# An antibody at the helical face of a DUF4288 protein

A phenylalanine sits on a helix of our target, a DUF4288 domain-containing protein from Bacteroidota, with a glutamate one turn before it and a lysine and a methionine just after. The binder is an antibody Fv. Every structure and effect on binding here comes from a prediction model rather than a laboratory test.

Target: MKKFLAKIVYKIVSGHDADTQQFDEQLVFIDARDYHEAFFKARMLGVKNEDEVNHESGAEIHWKFIDVPFLNEISNMNDGTELYSCISEKERDDSFETFIKARAADLQNYIEKQLIPA

Starting binder: VH: EVQLVESGGDLVKPGGSLKLSCAASGFTFTIYIMSWVRQTPDKRLEWVATIYSGGSSIYYPDTVKGRFTISRDNAKNTLYLQMSSLKSEDTAMYYCTRLSLGTTNLSDLKPYWGQGTSVTVSS VL: NIMMTQSPSSLAVSAGEKVTMNCKSSQSLLGGNSKKDDLAWYQQKPGQSPKLLIYWASKRYSGVPDRFTGSGSGTDFTLTISSVQTEDLAVYYCHQDLDGDSSTFGGGTKLEIK

Here is the predicted structure of the unmutated complex.
């Protein structure tokens, strides 16, 4: 058996109009003998894990499986092993870079709180 | 229209060999998981073998492991089952089946079954 | 290997009656990371190949009448036909494919209409 990393993507569908669409991108492990088996297993996991959650407002929220856009064999677990890589293009502004730096600052603050006794 | 047509079923003696074929049409054979399922005279269904689209990920139950070999020729859209060391218990109607691809289309979850080819193992 | 046991092996009822048939697996069909039981019900009418009725224990396949209901979880599953029709004469099989590595059918339940 080999181990693979797969990305499973869902669209989150609600009964409300929203300014943006929501997507849930999940990275999961898949045990399989080869890529063909791994791809099938990842797709089946995506279909099986579609979900519906009823809100107290009465709206249904549904995770609709889209597909598996990434699959790669995990050859080792050494420091620095690249598990996932994605090149994407963004608008020519700093909004994405600023968002990334803000997320990193939040993580740094969380880590520092864990190191300082209450 | 999805079609699965089995052939090669015959009367054989115990210890004999037989090769079944399944001609597939009406779908992209190369991306589907294929399987053999048999129905014995008492109407029990028994899974026999599964082969993934790449042709190298293959599974068998213990009852046939080491005696049966599933294979596929993606260029000819054909599924095979090579049977050897046949026993009377192998007497059955053998069905070729197409398993789901695991896509978002729920109609792809329906397995398709051929009409079957009859194998009789008797002295 | 997962064993699937169906009961009863056969039954006969009049049209309009309710029937219930059971399927037990030797181990849980709920995968560790899955929200769905990997249990299907098939109907095989005389002279036909099996047809999918129910998947994931309780989801009706497209076009299957409302009178067919799947229920249960884990190791104990039930197929119920709320008002049997004459065209429901068939053998019914439960089926598991939990890991994708193996597949097991139950022994079948033959339904006859008086």
């Amino acid at each position: 058996m080999k181990k693979f990393l797969a990305k499973i993507v869902y669209k989150i569908v609600s009964g409300h109009d929203a300014d943006t669409q929501q997507f849930d991108e999940q990275l999961v492990f898949i045990d399989a003998r080869d890529y063909h088996e791994a791809f099938f297993k990842a797709r089946m996991l995506g279909v099986k894990n579609e979900d519906e959650v009823n809100h107290e407002s009465g709206a249904e929220i549904h995770w609709k499986f889209i597909d598996v856009p990434f699959l790669n064999e995990i050859s080792n677990m050494n420091d620095g092993t690249e598990l996932y890589s994605c090149i994407s293009e963004k608008e020519r502004d700093d909004s994405f870079e600023t968002f990334i730096k803000a997320r990193a600052a939040d993580l740094q603050n969380y880590i520092e709180k864990q190191l300082i006794p209450a | 229209e999805v079609q699965l047509v089995e052939s090669g079923g015959d009367l054989v003696k115990p210890g004999g060999s037989l090769k079944l074929s399944c001609a597939a049409s009406g779908f992209t054979f190369t991306i589907y998981i294929m399987s053999w399922v048999r129905q014995t005279p008492d109407k029990r269904l028994e899974w026999v073998a599964t082969i993934y689209s790449g042709g190298s990920s293959i599974y068998y139950p213990d009852t046939v492991k080491g005696r049966f070999t599933i294979s596929r020729d993606n260029a000819k859209n054909t599924l095979y089952l090579q049977m050897s060391s046949l026993k009377s218990e192998d007497t059955a109607m053998y069905y070729c089946t197409r398993l789901s691809l695991g896509t978002t289309n729920l109609s792809d979850l329906k397995p398709y079954w051929g009409q079957g080819t009859s194998v009789t193992v008797s002295s | 290997n997962i064993m699937m046991t169906q009961s009863p092996s056969s039954l006969a009822v009049s049209a309009g009656e309710k029937v219930t048939m059971n399927c037990k697996s030797s181990q849980s069909l709920l995968g560790g990371n899955s929200k769905k039981d990997d249990l299907a019900w098939y109907q095989q009418k005389p002279g036909q190949s099996p047809k999918l009725l129910i998947y994931w224990a309780s989801k009706r396949y497209s076009g299957v009448p409302d009178r067919f209901t799947g229920s249960g979880s884990g190791t104990d599953f039930t197929l119920t036909i709320s008002s049997v029709q004459t065209e429901d004469l068939a053998v019914y099989y439960c089926h598991q494919d939990l890991d994708g590595d193996s597949s097991t059918f139950g022994g079948g339940t033959k339904l006859e209409i008086k």

Numbering is sequential along each chain. Binder residues are marked heavy or light, and all others are the target's. Each design mutates the reference, the best design so far, and is compared with it.

## Around Phe40 and Lys41

Is binding predicted to be lost with heavy I33Q, light D99L and light D101Y? Heavy Ile33 rests on Phe40, light Asp99 grazes Lys41, and light Asp101 forms a salt bridge with Lys41 while lying near the like-charged Glu37. Yes, predicted binding declines sharply. The model cannot place this variant reliably, so its contacts are unknown.

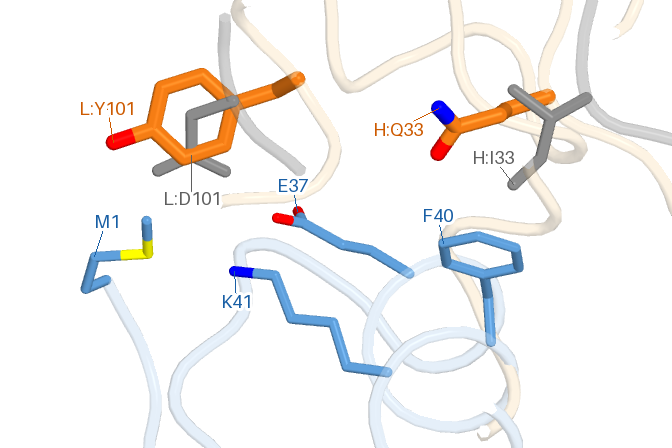
Light D101Y and heavy I33Q, overlaid on the reference pose near Glu37, Phe40 and Lys41, with old side chains gray, new ones orange and target residues blue. Each close-up shows one of several predicted models, with close polar atoms joined by dashes; the text goes by what most predictions agree on, which may be fewer bonds.

Are heavy I31F, heavy I33Q and light D101Y expected to increase affinity? Heavy Ile31 has no lasting contact, while the other two positions meet Phe40 and Lys41. No, a large decrease is expected, again without a dependable pose. The two mutations shared with the previous design may be costly in this setting, though neither is tested alone.

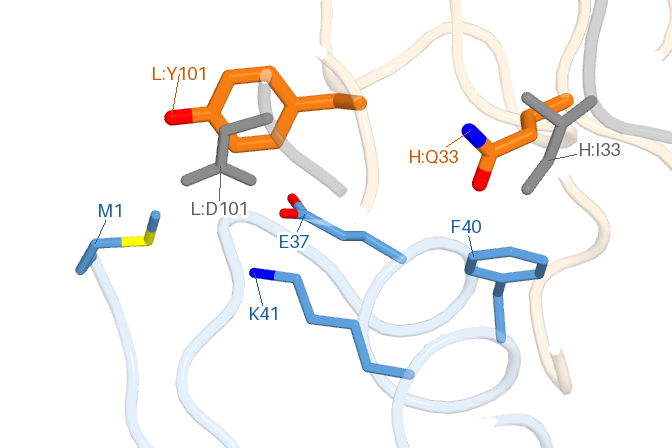
Light D101Y and heavy I33Q, overlaid on the reference pose beside Glu37, Phe40 and Lys41.

## From Asp34 to Glu50

How should heavy S56E and S100T with light K36N and D101T rank? Heavy Ser56 hydrogen-bonds to Asp34, and heavy Ser100 brushes Phe40. Light Lys36 lies against Lys48 and bonds to the backbone of Lys48 and Glu50, while light Asp101 pairs with Lys41. The prediction puts it below the reference, its placement uncertain. Glutamate could repel Asp34, and asparagine may be too short to replace lysine.

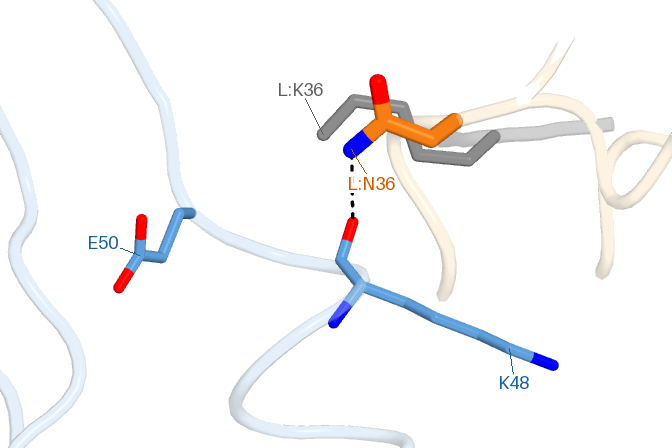
Light K36N beside Lys48 and Glu50.

Are heavy Y52T, heavy L109F and light N33D a gain or a loss? Heavy Tyr52 packs against Glu37 and Phe40, heavy Leu109 just reaches Met44, and light Asn33 makes a backbone hydrogen bond with Asn49. Seemingly a large loss in predicted binding. No clear pose emerges, but threonine probably cannot cover the surface that the tyrosine ring does.

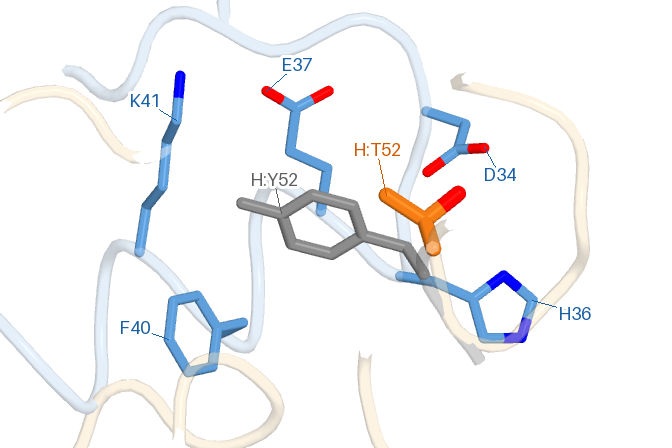
Heavy Y52T, overlaid on the reference pose near Glu37 and Phe40.

Gain, loss or neutral: which describes light S34D, K36N and D101T? Light Ser34 skims Lys48 and Asn49, light Lys36 holds the target's backbone, and light Asp101 bridges to Lys41. A large computed loss, with no trustworthy pose. Giving up both polar anchors may hurt, and the new aspartate could sit uncomfortably near Glu50 and Asp51.

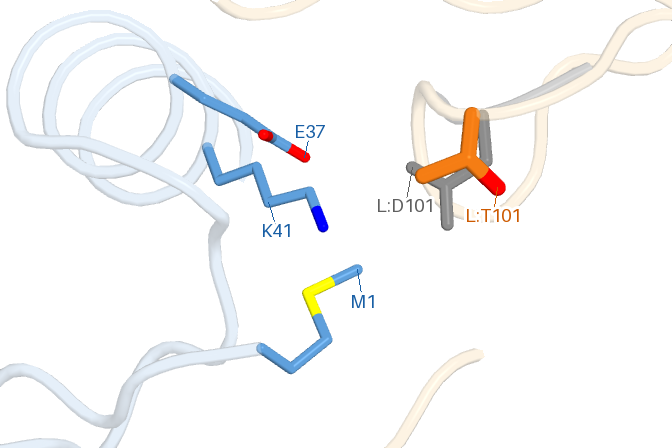
Light D101T near Met1, Glu37 and Lys41.

## The third loops and the central helix

Does predicted binding fall with heavy Y52N, G102R and T103I plus light D99A? Heavy Tyr52 covers Glu37 and Phe40. The other contacts are faint: heavy Gly102 with Phe40, Arg43, Met44, Val47 and Phe65, heavy Thr103 with Arg43 and Val47, and light Asp99 with Lys41. Yes, it falls steeply, and the pose is unresolved. Besides losing the ring, this design may crowd an arginine against Arg43.

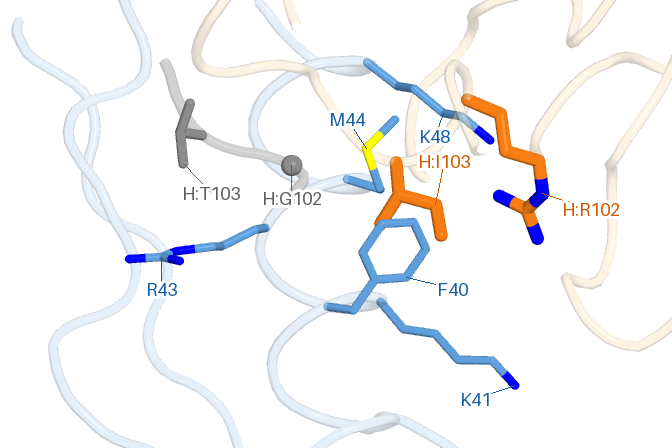
Heavy G102R and T103I, overlaid on the reference pose near Phe40, Arg43 and Met44.

Should we expect higher affinity from heavy L101I and G102L with light S34F and K35R? Heavy Leu101 and Gly102 lightly touch the surface around Phe40 and Arg43, and light Ser34 skims Lys48 and Asn49. Light Lys35 packs and pairs with Asp51 and makes a backbone bond with Asn49. No, a decrease is expected. The pose is unreliable, but bulky replacements for glycine and serine may lack room.

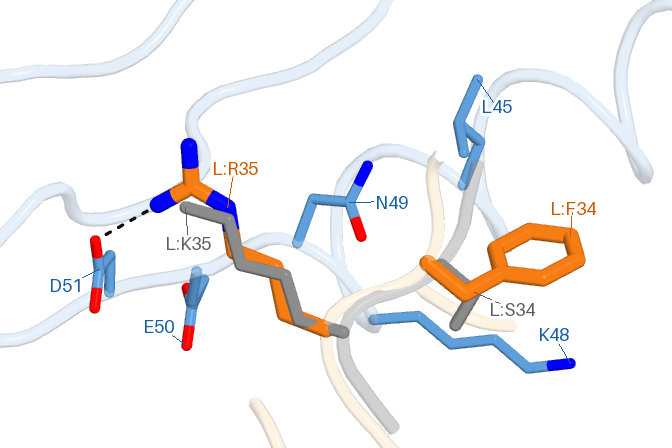
Light K35R and S34F near Lys48, Asn49 and Asp51.

Where does a design with heavy Y52A, I58V, S100R and T103V rank? Heavy Tyr52 lies on Glu37 and Phe40, and heavy Ile58 has a backbone bond with Arg33. Heavy Ser100 grazes Phe40, and heavy Thr103 grazes Arg43 and Val47. It is predicted far below the reference, with no settled pose. Removing the tyrosine ring is again a plausible cause.

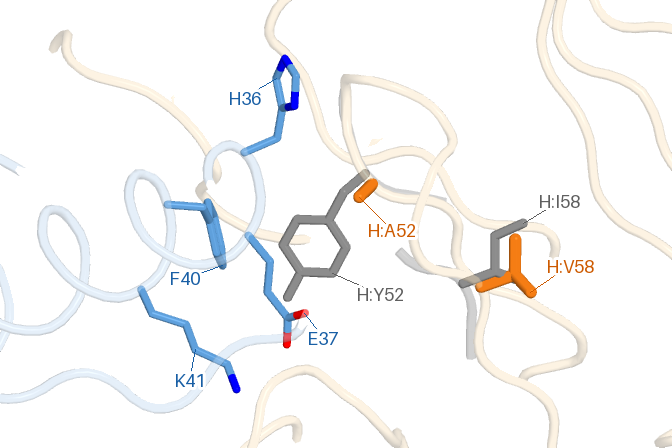
Heavy Y52A and I58V, overlaid on the reference pose near His36, Glu37 and Phe40.

Do heavy I31F, heavy P111F and light D99L help or hurt? Neither heavy residue makes steady contact, and light Asp99 only brushes Lys41. They seem to help: predicted binding improves, and this design becomes the reference with all three mutations.

Light Leu99 now packs against Phe40, Lys41 and Met44, while neither new phenylalanine engages the target. The pose shifts, bringing heavy Leu101 onto Arg43 and Val47 and heavy Leu106 onto Phe65, and breaking a salt bridge between light Asp38 and Lys48. Leucine probably suits this greasy patch, which includes the lysine's hydrocarbon stem. Yet D99L also appeared in the first design, so its partners matter.

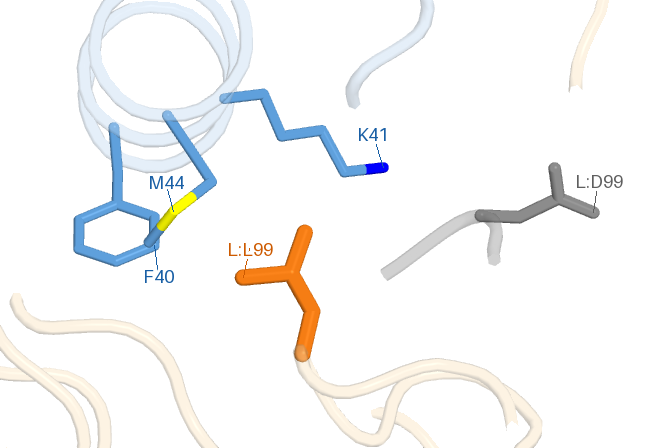
Light D99L beside Phe40, Lys41 and Met44, with the old binder overlaid on the new pose.

## The Glu37 and Phe65 flanks

Are heavy S57K and L106I with light K35I and W56L a gain, a loss or neutral? Heavy Ser57 packs and bonds with Glu37, and heavy Leu106 lies on Phe65 and Asp67. Light Lys35 has its backbone bond with Asn49, and light Trp56 covers Met44, Val47 and Lys48. A large modelled loss, without a credible pose. Lysine may not fit the serine's snug spot, and leucine offers less surface than tryptophan.

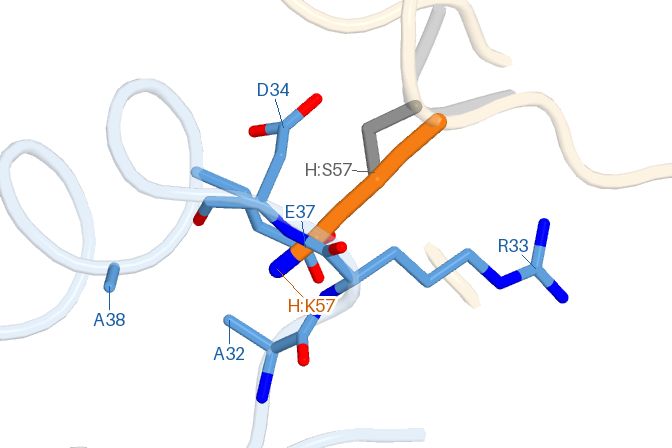
Heavy S57K, overlaid on the reference pose near Arg33, Asp34 and Glu37.

Is modelled binding lost with heavy Y52R, Y59R and L106W plus light L99Y? Heavy Tyr52 meets Glu37 and Phe40, while heavy Tyr59 packs against Met1, Arg33 and Glu37 and bonds to the last. Heavy Leu106 covers Phe65 and Asp67, and light Leu99 covers Phe40, Lys41 and Met44. Yes, modelled binding declines greatly, and the pose is uncertain. Any attraction between arginine and Glu37 apparently cannot offset disturbing four packed side chains.

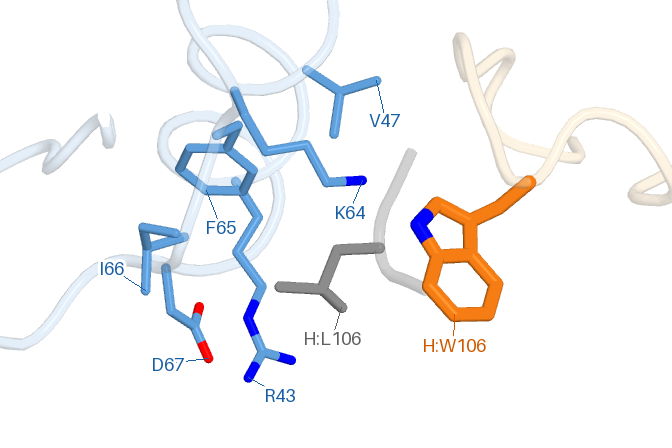
Heavy L106W, overlaid on the reference pose near Arg43, Phe65 and Asp67.

Is affinity expected to rise with heavy G54P, S56A and L99D plus light D37G? Heavy Gly54 grazes His36, heavy Ser56 bonds to Asp34, heavy Leu99 rests on Phe40, and light Asp37 skims Lys48. No, a large drop is expected, with no firm placement. Alanine lacks the bonding hydroxyl, and aspartate would likely bury a charge against Phe40.

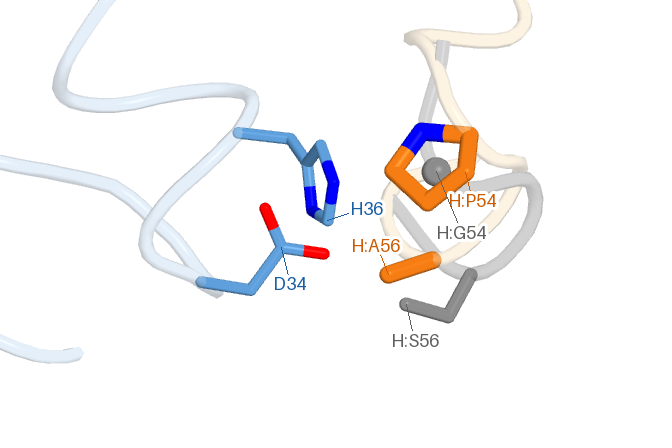
Heavy S56A and G54P, overlaid on the reference pose beside Asp34 and His36.

## The edge at Asn49 and Asp51

How do light G31H, K35I and D101Y rank together? Light Gly31 has no regular contact, light Lys35 makes a backbone bond with Asn49, and light Asp101 still pairs with Lys41 near Glu37. The prediction is far below the reference. With no reliable pose the cause is unclear, although replacing glycine could strain the loop.

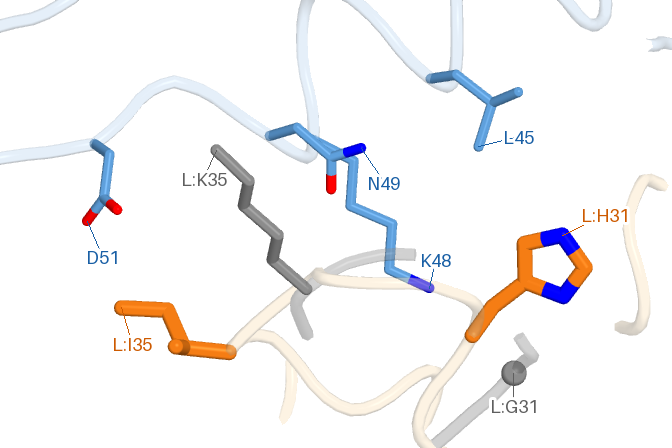
Light K35I and G31H near Lys48, Asn49 and Asp51.

Would heavy F29D and I33Q with light K35I and D101Y be a gain or a loss? Heavy Phe29 makes no steady contact, heavy Ile33 rests on Phe40, light Lys35 bonds with Asn49, and light Asp101 bridges to Lys41. Seemingly a gain in predicted binding, and all four mutations enter the reference.

Heavy Gln33 still packs against Phe40, light Ile35 lies on Asp51, and light Tyr101 only grazes Lys41, trading the salt bridge for one less negative charge near Glu37. Heavy Phe31 now reaches His36 and Phe39, and heavy Ser57 gains a bond to Asp34. Heavy Asp29 makes no steady contact, but may reshape the loop carrying heavy Phe31. The other three mutations all appeared in poorer designs, so the combination seems to matter.

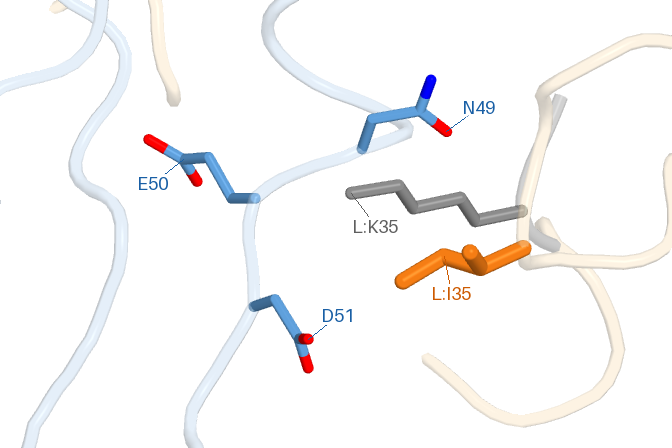
Light K35I near Asn49, Glu50 and Asp51.

## The strand at Lys64 and Phe65

Gain, loss or neutral for heavy Y52I, L99I and L106A? Heavy Tyr52 packs against Glu37 and Phe40, heavy Leu99 against Phe40, and heavy Leu106 against Arg43, Phe65 and Asp67. A large predicted loss. Both isoleucines keep their partners, and heavy Ile99 adds Met44, but heavy Ala106 retains only Phe65. Heavy Leu101 leaves Met44, and heavy Asn105 and Ser107 lose their hydrogen bonds to Lys64. The leucine at heavy 106 may have been bracing this loop.

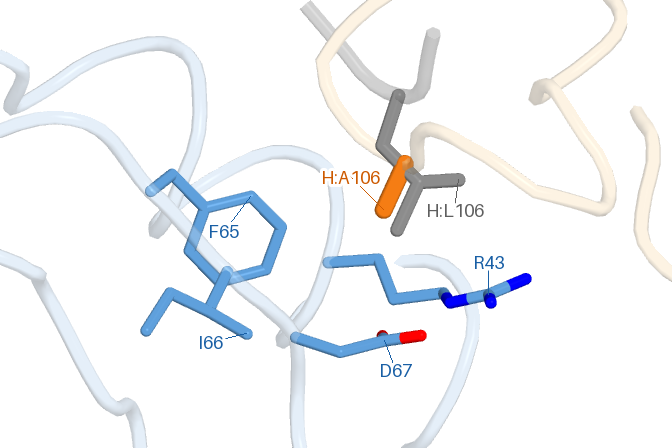
Heavy L106A near Arg43, Phe65 and Asp67.

Is predicted binding lost with heavy Y32N, S53Q and L106E? Heavy Tyr32 brushes Phe40, heavy Ser53 brushes His36, and heavy Leu106 spans Arg43, Phe65 and Asp67. Yes, predicted binding declines. Heavy Asn32 still brushes Phe40, heavy Gln53 packs against His36 and heavy Leu99 gains Met44, but heavy Glu106 has no lasting contact and both Lys64 bonds vanish again. Glutamate probably suits neither Phe65's ring nor Asp67's charge.

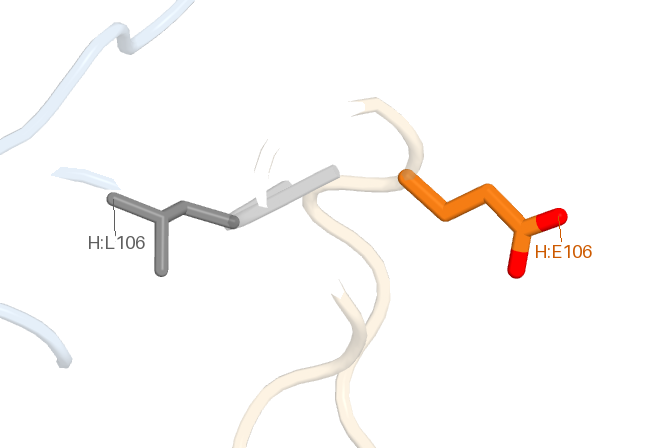
Heavy L106E, with the old binder overlaid on the new pose and no target residue close enough to draw.

## What this target wants

The best design carries heavy F29D, I31F, I33Q and P111F with light K35I, D99L and D101Y. It is predicted to bind far better than the start, with moderate confidence in its interface.

Final binder: VH: EVQLVESGGDLVKPGGSLKLSCAASGFTDTFYQMSWVRQTPDKRLEWVATIYSGGSSIYYPDTVKGRFTISRDNAKNTLYLQMSSLKSEDTAMYYCTRLSLGTTNLSDLKFYWGQGTSVTVSS VL: NIMMTQSPSSLAVSAGEKVTMNCKSSQSLLGGNSIKDDLAWYQQKPGQSPKLLIYWASKRYSGVPDRFTGSGSGTDFTLTISSVQTEDLAVYYCHQDLLGYSSTFGGGTKLEIK

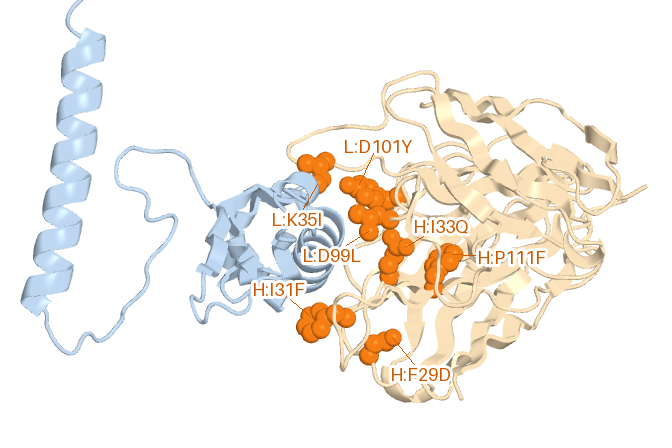
The final complex, with the target pale blue, the binder pale orange and mutated side chains as orange spheres.

The predictions favor nonpolar cover for the central helix: light Leu99, heavy Leu99, Leu101 and Leu109, and light Trp56 over the stretch from Phe40 to Lys48. Heavy Gln33 also rests on Phe40, and heavy Phe31 adds a ring against His36 and Phe39.

Around Arg33, Asp34 and Glu37, they favor tyrosines at heavy 52 and 59 and small hydrogen-bonding serines at heavy 56 and 57. On the strand, they favor leucine at heavy 106, flanked by polar heavy Asn105 and Ser107 bonding to Lys64. Light Lys36 supplies a long reach to the backbone of Lys48 and Glu50.

They discourage replacing heavy Tyr52 or Leu106, adding bulk at heavy Gly102, and putting acids against Phe40, Phe65 or Asp34. The starting salt bridges appear dispensable. Because mutations always came in groups, each preference remains an inference that depends on the surrounding sequence.